# A nanobody against a Parcubacteria thioredoxin domain-containing protein

The nanobody covers a patch of helix and loop, plus a little strand, on a thioredoxin domain-containing protein from the Parcubacteria group. This surface mixes exposed hydrophobic side chains with a lysine and several acidic residues. Every structure and every effect on binding described here is computed, not measured.

Target sequence: MKLLKFGAVWCKECLVMKPMWAEIEEEIPELASEYYEADDNPEILKKYSVSDVPAFIFLDKEGTEILRLQGLQSKEELVKIVKENLDK

Starting nanobody: EVQLVESGGGLVQAGGSLRLSCAASGFSLSYNSVYWYRQAPGKEREWVAAIGVTGKTSYADSVKGRFTISRDNSKNTVYLQMNSLKPEDTAVYYCNVVEIISPDSYTEYWGQGTQVTVSS

Predicted structure:
Amino acid sequence: MKLLKFGAVWCKECLVMKPMWAEIEEEIPELASEYYEADDNPEILKKYSVSDVPAFIFLDKEGTEILRLQGLQSKEELVKIVKENLDK
Amino acid sequence: EVQLVESGGGLVQAGGSLRLSCAASGFSLSYNSVYWYRQAPGKEREWVAAIGVTGKTSYADSVKGRFTISRDNSKNTVYLQMNSLKPEDTAVYYCNVVEIISPDSYTEYWGQGTQVTVSS
Repeated sequence: MKLLKFGAVWCKECLVMKPMWAEIEEEIPELASEYYEADDNPEILKKYSVSDVPAFIFLDKEGTEILRLQGLQSKEELVKIVKENLDK
Repeated sequence: EVQLVESGGGLVQAGGSLRLSCAASGFSLSYNSVYWYRQAPGKEREWVAAIGVTGKTSYADSVKGRFTISRDNSKNTVYLQMNSLKPEDTAVYYCNVVEIISPDSYTEYWGQGTQVTVSS
């Protein structure tokens, strides 16, 4: 499973989510993730149809989207989702 | 007590320049993202510029190339340099800072605003 994280400097909710993901990634070091700054990556936002940030897209080993989340999320719910999908 | 105070507004002719300041007390701006917003009469408040913790900046399309946001940590102050001003830039300009108050929530601090008026 690979996680794609989309954010922007102008995005206030992204300020909350960045340190939250940093804590999760420290607790689950096997989680593979990538971060895309929206202002610098318009082609990637278009590829994944990301129209709003923050956005979190979970891909399986073949690169197929499992699910996506948008906006503020709780750490408890994110940890649950990561653990449920980590081997996919 | 957290306070944000904007200054530097005024009346200027089109094509002119102004530099706005946002001075903070009660906390440090060097570890926070800082935002400028503006509100023209009868319009909703709109985002203008942002400077992140790492120093990365971003601008609304309507001001790109004309406005520059910067930070001076020694003065606990953020600036908005406004060049090539247009009558459409006439608004009250607000400084805004976000504080994270729990793992999944935040609150915002706003200054009282400084008026910028651009005459044709």

Residues are numbered sequentially along each chain, not by an antibody scheme. All replacements are in the nanobody, whose binding loops are CDR1, CDR2 and CDR3. Each mutant is built on and compared with the working design, the best one so far.

## CDR1 and CDR3 around target L15

Is it true that I100->Y, at a CDR3 isoleucine resting against target L15 and V16, makes binding poorer? Yes, predicted binding is poorer, and the starting design stays. The mutant cannot be placed reliably on the target, so its contacts are unknown. The tyrosine ring may be too bulky here.

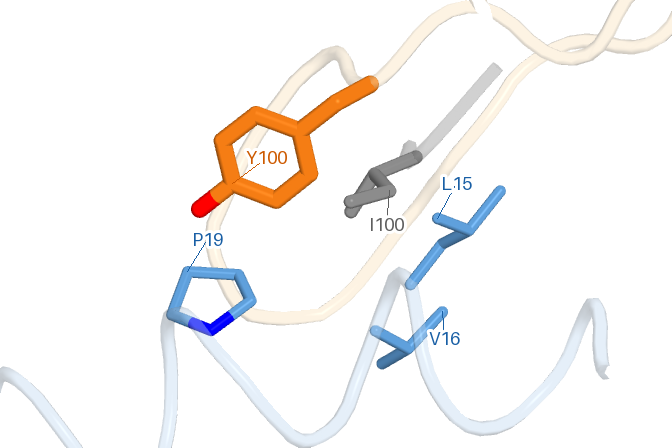
I100->Y, with the old side chain in gray, the new one in orange, and target L15, V16 and P19 in blue. Only one of the repeated predictions is pictured each time, with dashes for its possible hydrogen bonds; a bond that most other predictions lack is treated as absent in the text.

Does the nanobody lose or gain affinity with S33->D, at a CDR1 serine touching target L15? It is predicted to lose affinity, so serine stays. No trustworthy bound arrangement emerges, but a charged group beside leucine would plausibly shed water without finding a partner.

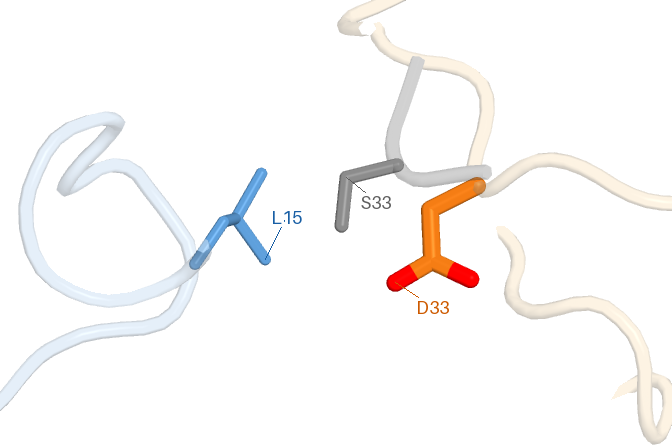
S33->D beside target L15.

Is V98->A, at a CDR3 valine contacting target K12 and L15, going to make binding worse? No, modelled binding is better, and A98 enters the working design. Alanine keeps the contact with target K12 and gives up L15. The smaller side chain may let its neighbours settle more comfortably.

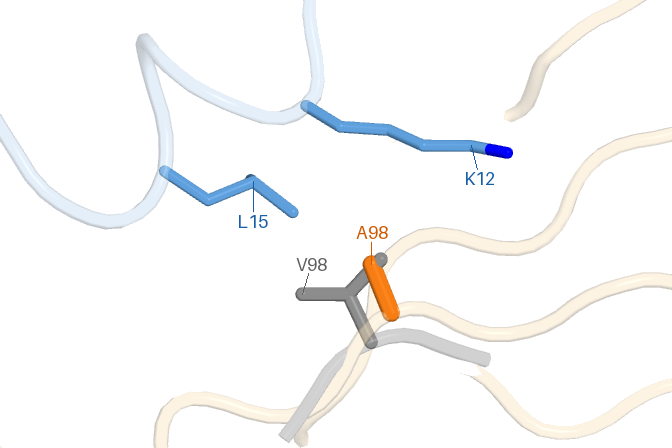
V98->A with target K12 and L15.

With A98 in place and I100 touching only target L15, would I100->Y hurt? Yes, it is predicted to hurt, and isoleucine stays. Again the complex is too uncertain to read. Shrinking position 98 apparently does not make tyrosine acceptable at position 100.

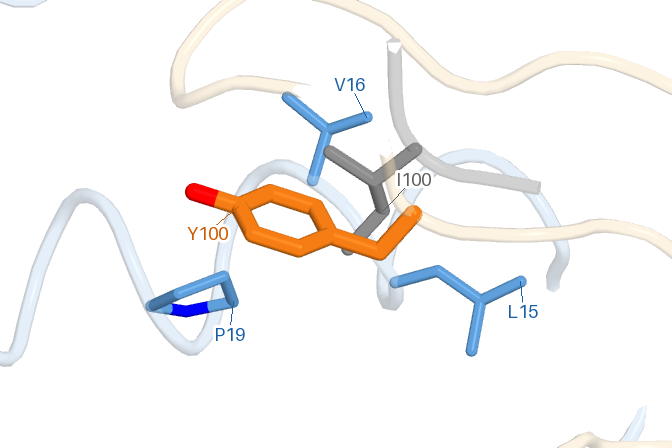
I100->Y near target L15, V16 and P19.

## Around target V9 and W10, and the CDR3 tip

Is binding gained or reduced with S58->G/P103->T? In CDR2, S58 hydrogen-bonds to target D39, while P103 in CDR3 grazes target V16 and M20. Predicted binding is reduced, and neither replacement is kept. T103 grazes the same residues, whereas G58 loses the hydrogen bond and only brushes target V9. That loss is a likely cause, though either replacement could also loosen the backbone.

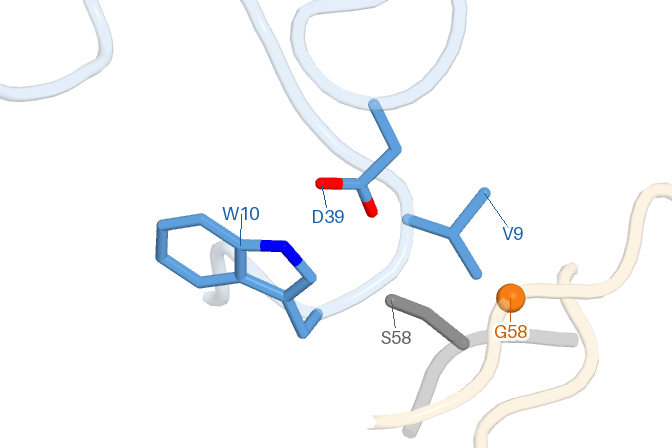
S58->G with target V9, W10 and D39.

Does Y35->N, at a CDR1 tyrosine lying against target W10 and K12, make a weaker binder? Yes, a far weaker one in the prediction, so tyrosine stays. The mutant has no dependable placement. Small, polar asparagine probably cannot replace a broad ring against tryptophan and the hydrocarbon stem of lysine.

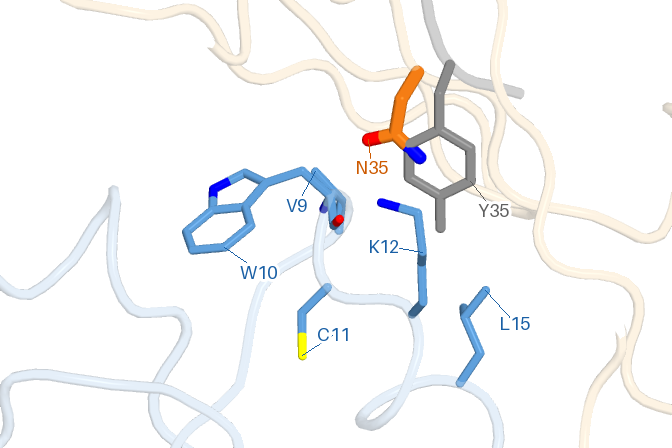
Y35->N with target V9, W10, K12 and L15.

Is it true that G52->N/S102->P binds more poorly? G52 in CDR2 brushes target V9, and S102 in CDR3 has no lasting target contact. No, it is predicted to bind more strongly, and both replacements are carried forward. N52 still only brushes target V9 and P102 stays clear, but nanobody S58 now also leans on V9. Proline may steady the loop, although this pair does not separate the two effects.

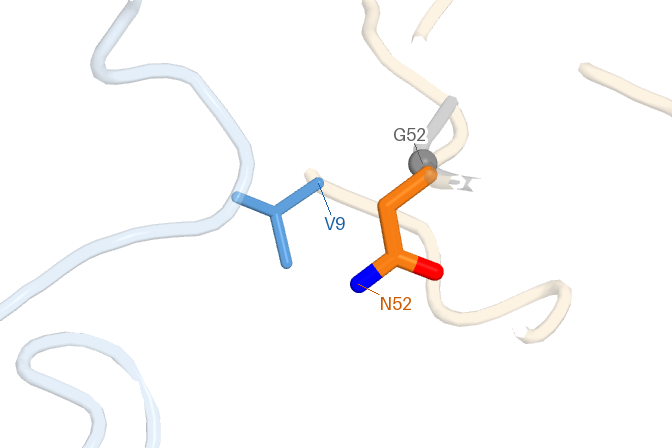
G52->N beside target V9.

Does P102->V, at that same proline away from the target, lose or gain affinity? It loses predicted affinity, and proline stays. Valine makes no lasting contact either, so contacts do not explain the result. Proline restricts the backbone and may hold CDR3 in a useful shape.

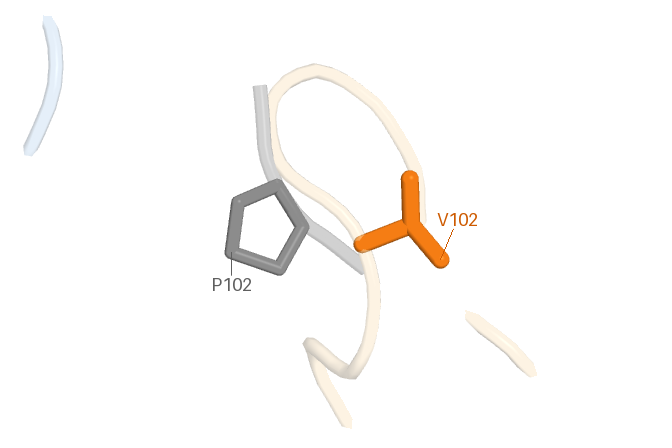
P102->V, with no target residue close enough to show.

## Around target K12, and the outer loop positions

Is S33->E/Y106->F going to bind worse? S33 touches target L15, and Y106 in CDR3 lies across target K12, E13 and V16. Yes, computed binding is worse, and both are dropped. The new side chains keep those partners, but others shift. Nanobody Y35, Y37 and A50 lose their packing against target W10, K12 and V9, respectively. Meanwhile Y37 gains a hydrogen bond to the target W10 backbone, and nanobody W47 reaches target V9. Either the added charge or the missing hydroxyl could be responsible.

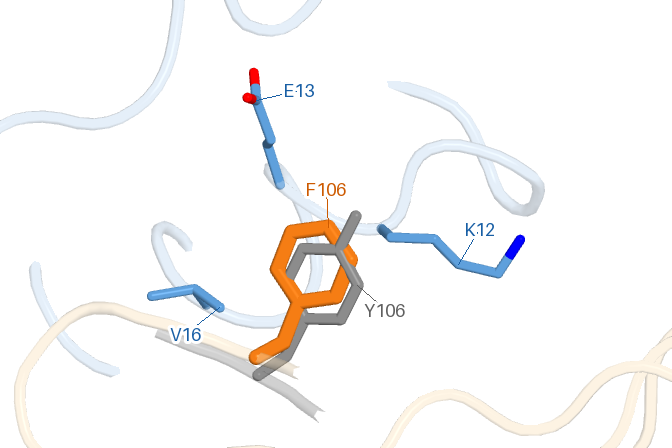
Y106->F with target K12, E13 and V16.

Would Y35->F/T54->E hurt, given that Y35 rests on target W10 and K12 and T54 in CDR2 has no regular partner? No, it is predicted to help, and both join the working design. F35 keeps the same partners and E54 finds none, so the contacts do not reveal which helps. Taken with the asparagine mutant, this suggests that position 35 needs the ring more than the hydroxyl.

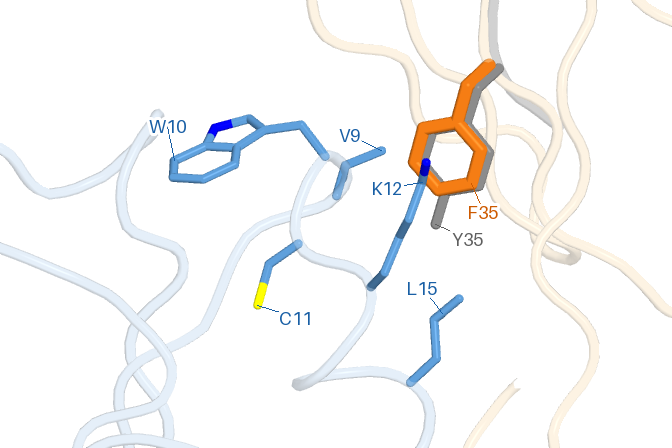
Y35->F with target V9, W10, K12 and L15.

Is binding gained or reduced with S28->T, at a CDR1 serine off the contact surface? Neither: predicted binding is about unchanged, and serine is retained. Threonine also stays off the target, so its extra methyl group probably has little to act on.

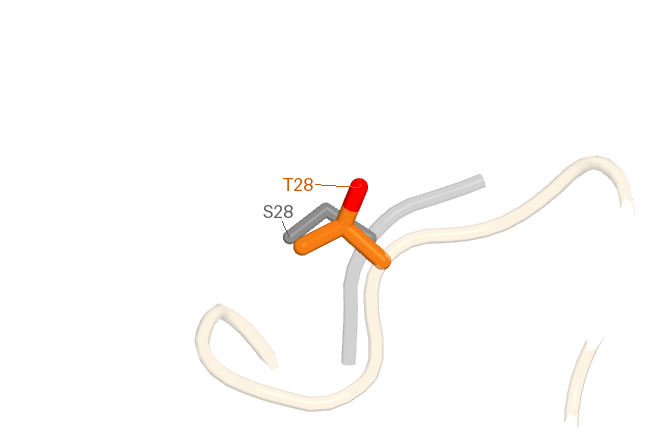
S28->T, with no target residue near enough to draw.

Does S33->D/F35->Y make a weaker binder, where S33 meets target L15 and F35 meets target W10 and K12? Yes, it is modelled as weaker, and the working design stands. Y35 keeps both partners, while D33 only skims target V9 and L15. Aspartate is suspect because it was unfavorable alone, though the restored hydroxyl may contribute.

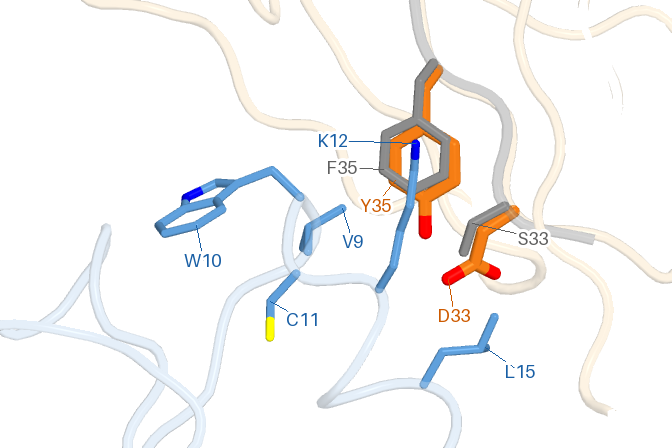
S33->D/F35->Y with target V9, W10, K12 and L15.

## CDR3 along the target helix, and its neighbours

Is it true that E99->R, at a CDR3 glutamate with no persistent target contact, makes binding poorer? Yes, predicted binding is far poorer, so glutamate stays. Arginine does not engage the target either, but nanobody Y106 loses its contact with target E13. Reversing the charge may disturb the shape of CDR3.

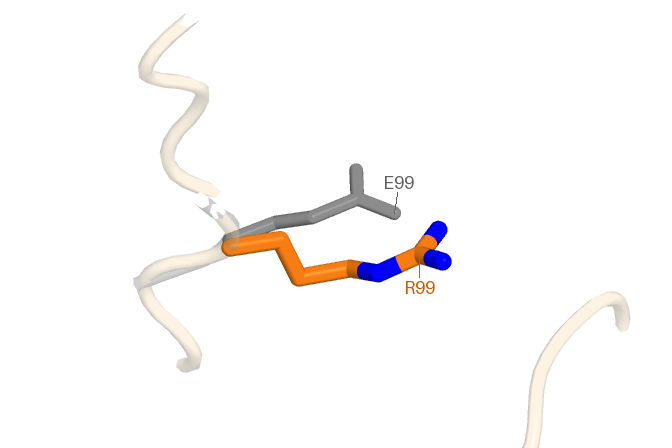
E99->R, with no target residue close enough to appear.

Does S33->D/I100->S, at two positions that both touch target L15, lose or gain affinity? It loses a great deal of predicted affinity and is set aside. D33 still meets target L15, while S100 only grazes L15 and V16. Removing hydrophobic cover plausibly adds to the cost of the nearby charge.

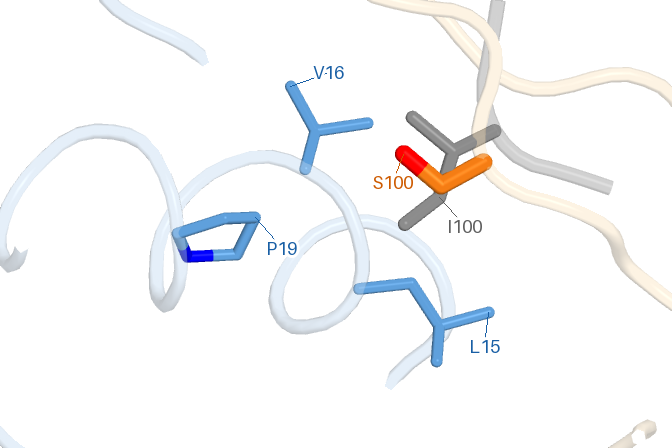
I100->S with target L15, V16 and P19.

Is D104->G going to bind worse? This CDR3 aspartate lightly touches target V16, M20, L72, Q73 and S74. No, it is expected to bind about equally, and aspartate is retained. Glycine still skims the first three but no longer reaches target Q73 or S74, which suggests that those glancing contacts matter little.

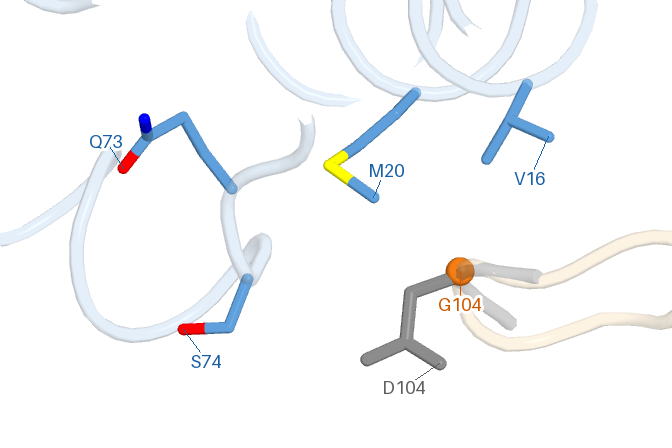
D104->G with target V16, M20, Q73 and S74.

Would S58->H/Y106->F hurt? S58 leans on target V9 and hydrogen-bonds to target D39, and Y106 covers target K12, E13 and V16. Yes, it is predicted to hurt badly, and neither is kept. F106 retains its partners, while H58 keeps V9 but loses the hydrogen bond. Nanobody S33, F35 and Y37 lose their packing against target L15, W10 and K12, respectively, although nanobody W47 gains target V9. Both mutants carrying F106 show similar shifts, so histidine may not be the only cause.

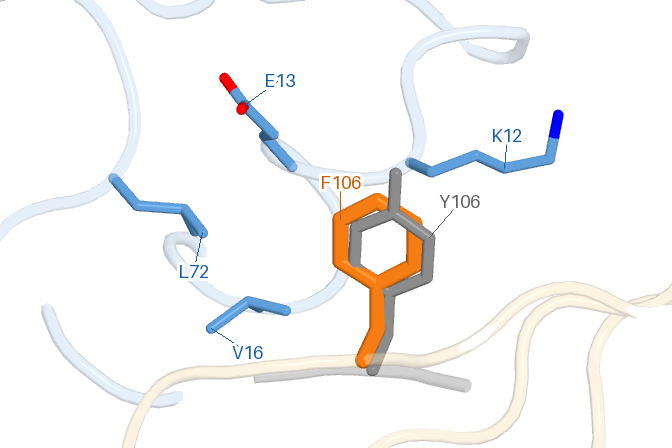
Y106->F with target K12, E13, V16 and L72.

Is binding gained or reduced with S33->D/I101->T, where S33 touches target L15 and I101 in CDR3 has no stable target contact? Predicted binding is greatly reduced, and the mutant is dropped. D33 still meets target L15 and T101 remains out of contact, so the contacts leave the large loss unexplained. A poorly accommodated charge may combine with a change inside CDR3.

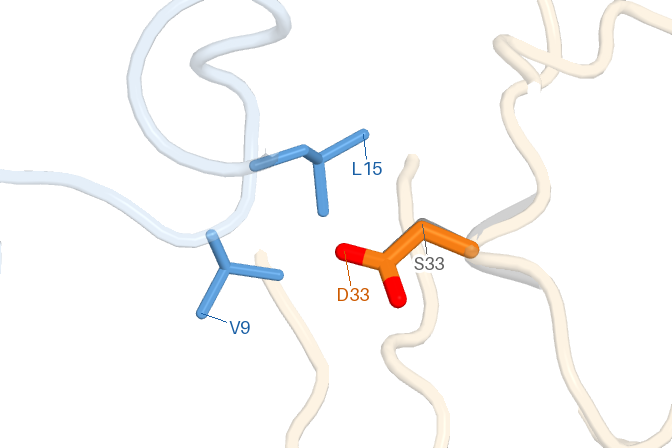
S33->D with target V9 and L15.

## The whole interface

The best design carries Y35->F/G52->N/T54->E/V98->A/S102->P. It is predicted to bind far better than the starting nanobody, with moderate confidence in the modelled interface.

Final nanobody: EVQLVESGGGLVQAGGSLRLSCAASGFSLSYNSVFWYRQAPGKEREWVAAINVEGKTSYADSVKGRFTISRDNSKNTVYLQMNSLKPEDTAVYYCNVAEIIPPDSYTEYWGQGTQVTVSS

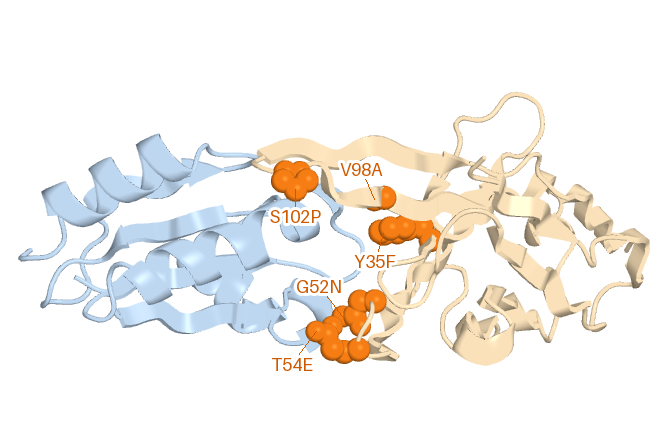
The final complex, with the target in pale blue, the nanobody in pale orange, and side chains that differ from the start as orange spheres.

The predictions favor a binder that surrounds target K12. Nanobody E108 forms a salt bridge with it, Y37 and N96 supply hydrogen bonds, and F35, A98 and Y106 lie against it. Nanobody F35, W47 and A50 cover target W10, while A50, K56 and S58 meet target V9. On the acidic side, nanobody K56 pairs with target D40, and S58 hydrogen-bonds to target D39. Nanobody positions 37, 47, 50, 56, 96 and 108 are never varied, so their roles rest on the modelled structure alone.

Among the varied positions, the predictions favor an aromatic ring at 35, small alanine at 98, and isoleucine at 100 with uncharged serine at 33 beside target L15. Serine at 58 and tyrosine at 106 also look worth keeping, though that evidence comes from paired replacements. Away from direct contact, they favor glutamate at 99 and proline at 102, probably for loop shape, while threonine at 28 and glycine at 104 make little difference. They argue against an acidic side chain at 33, asparagine at 35, arginine at 99, tyrosine at 100 and valine at 102.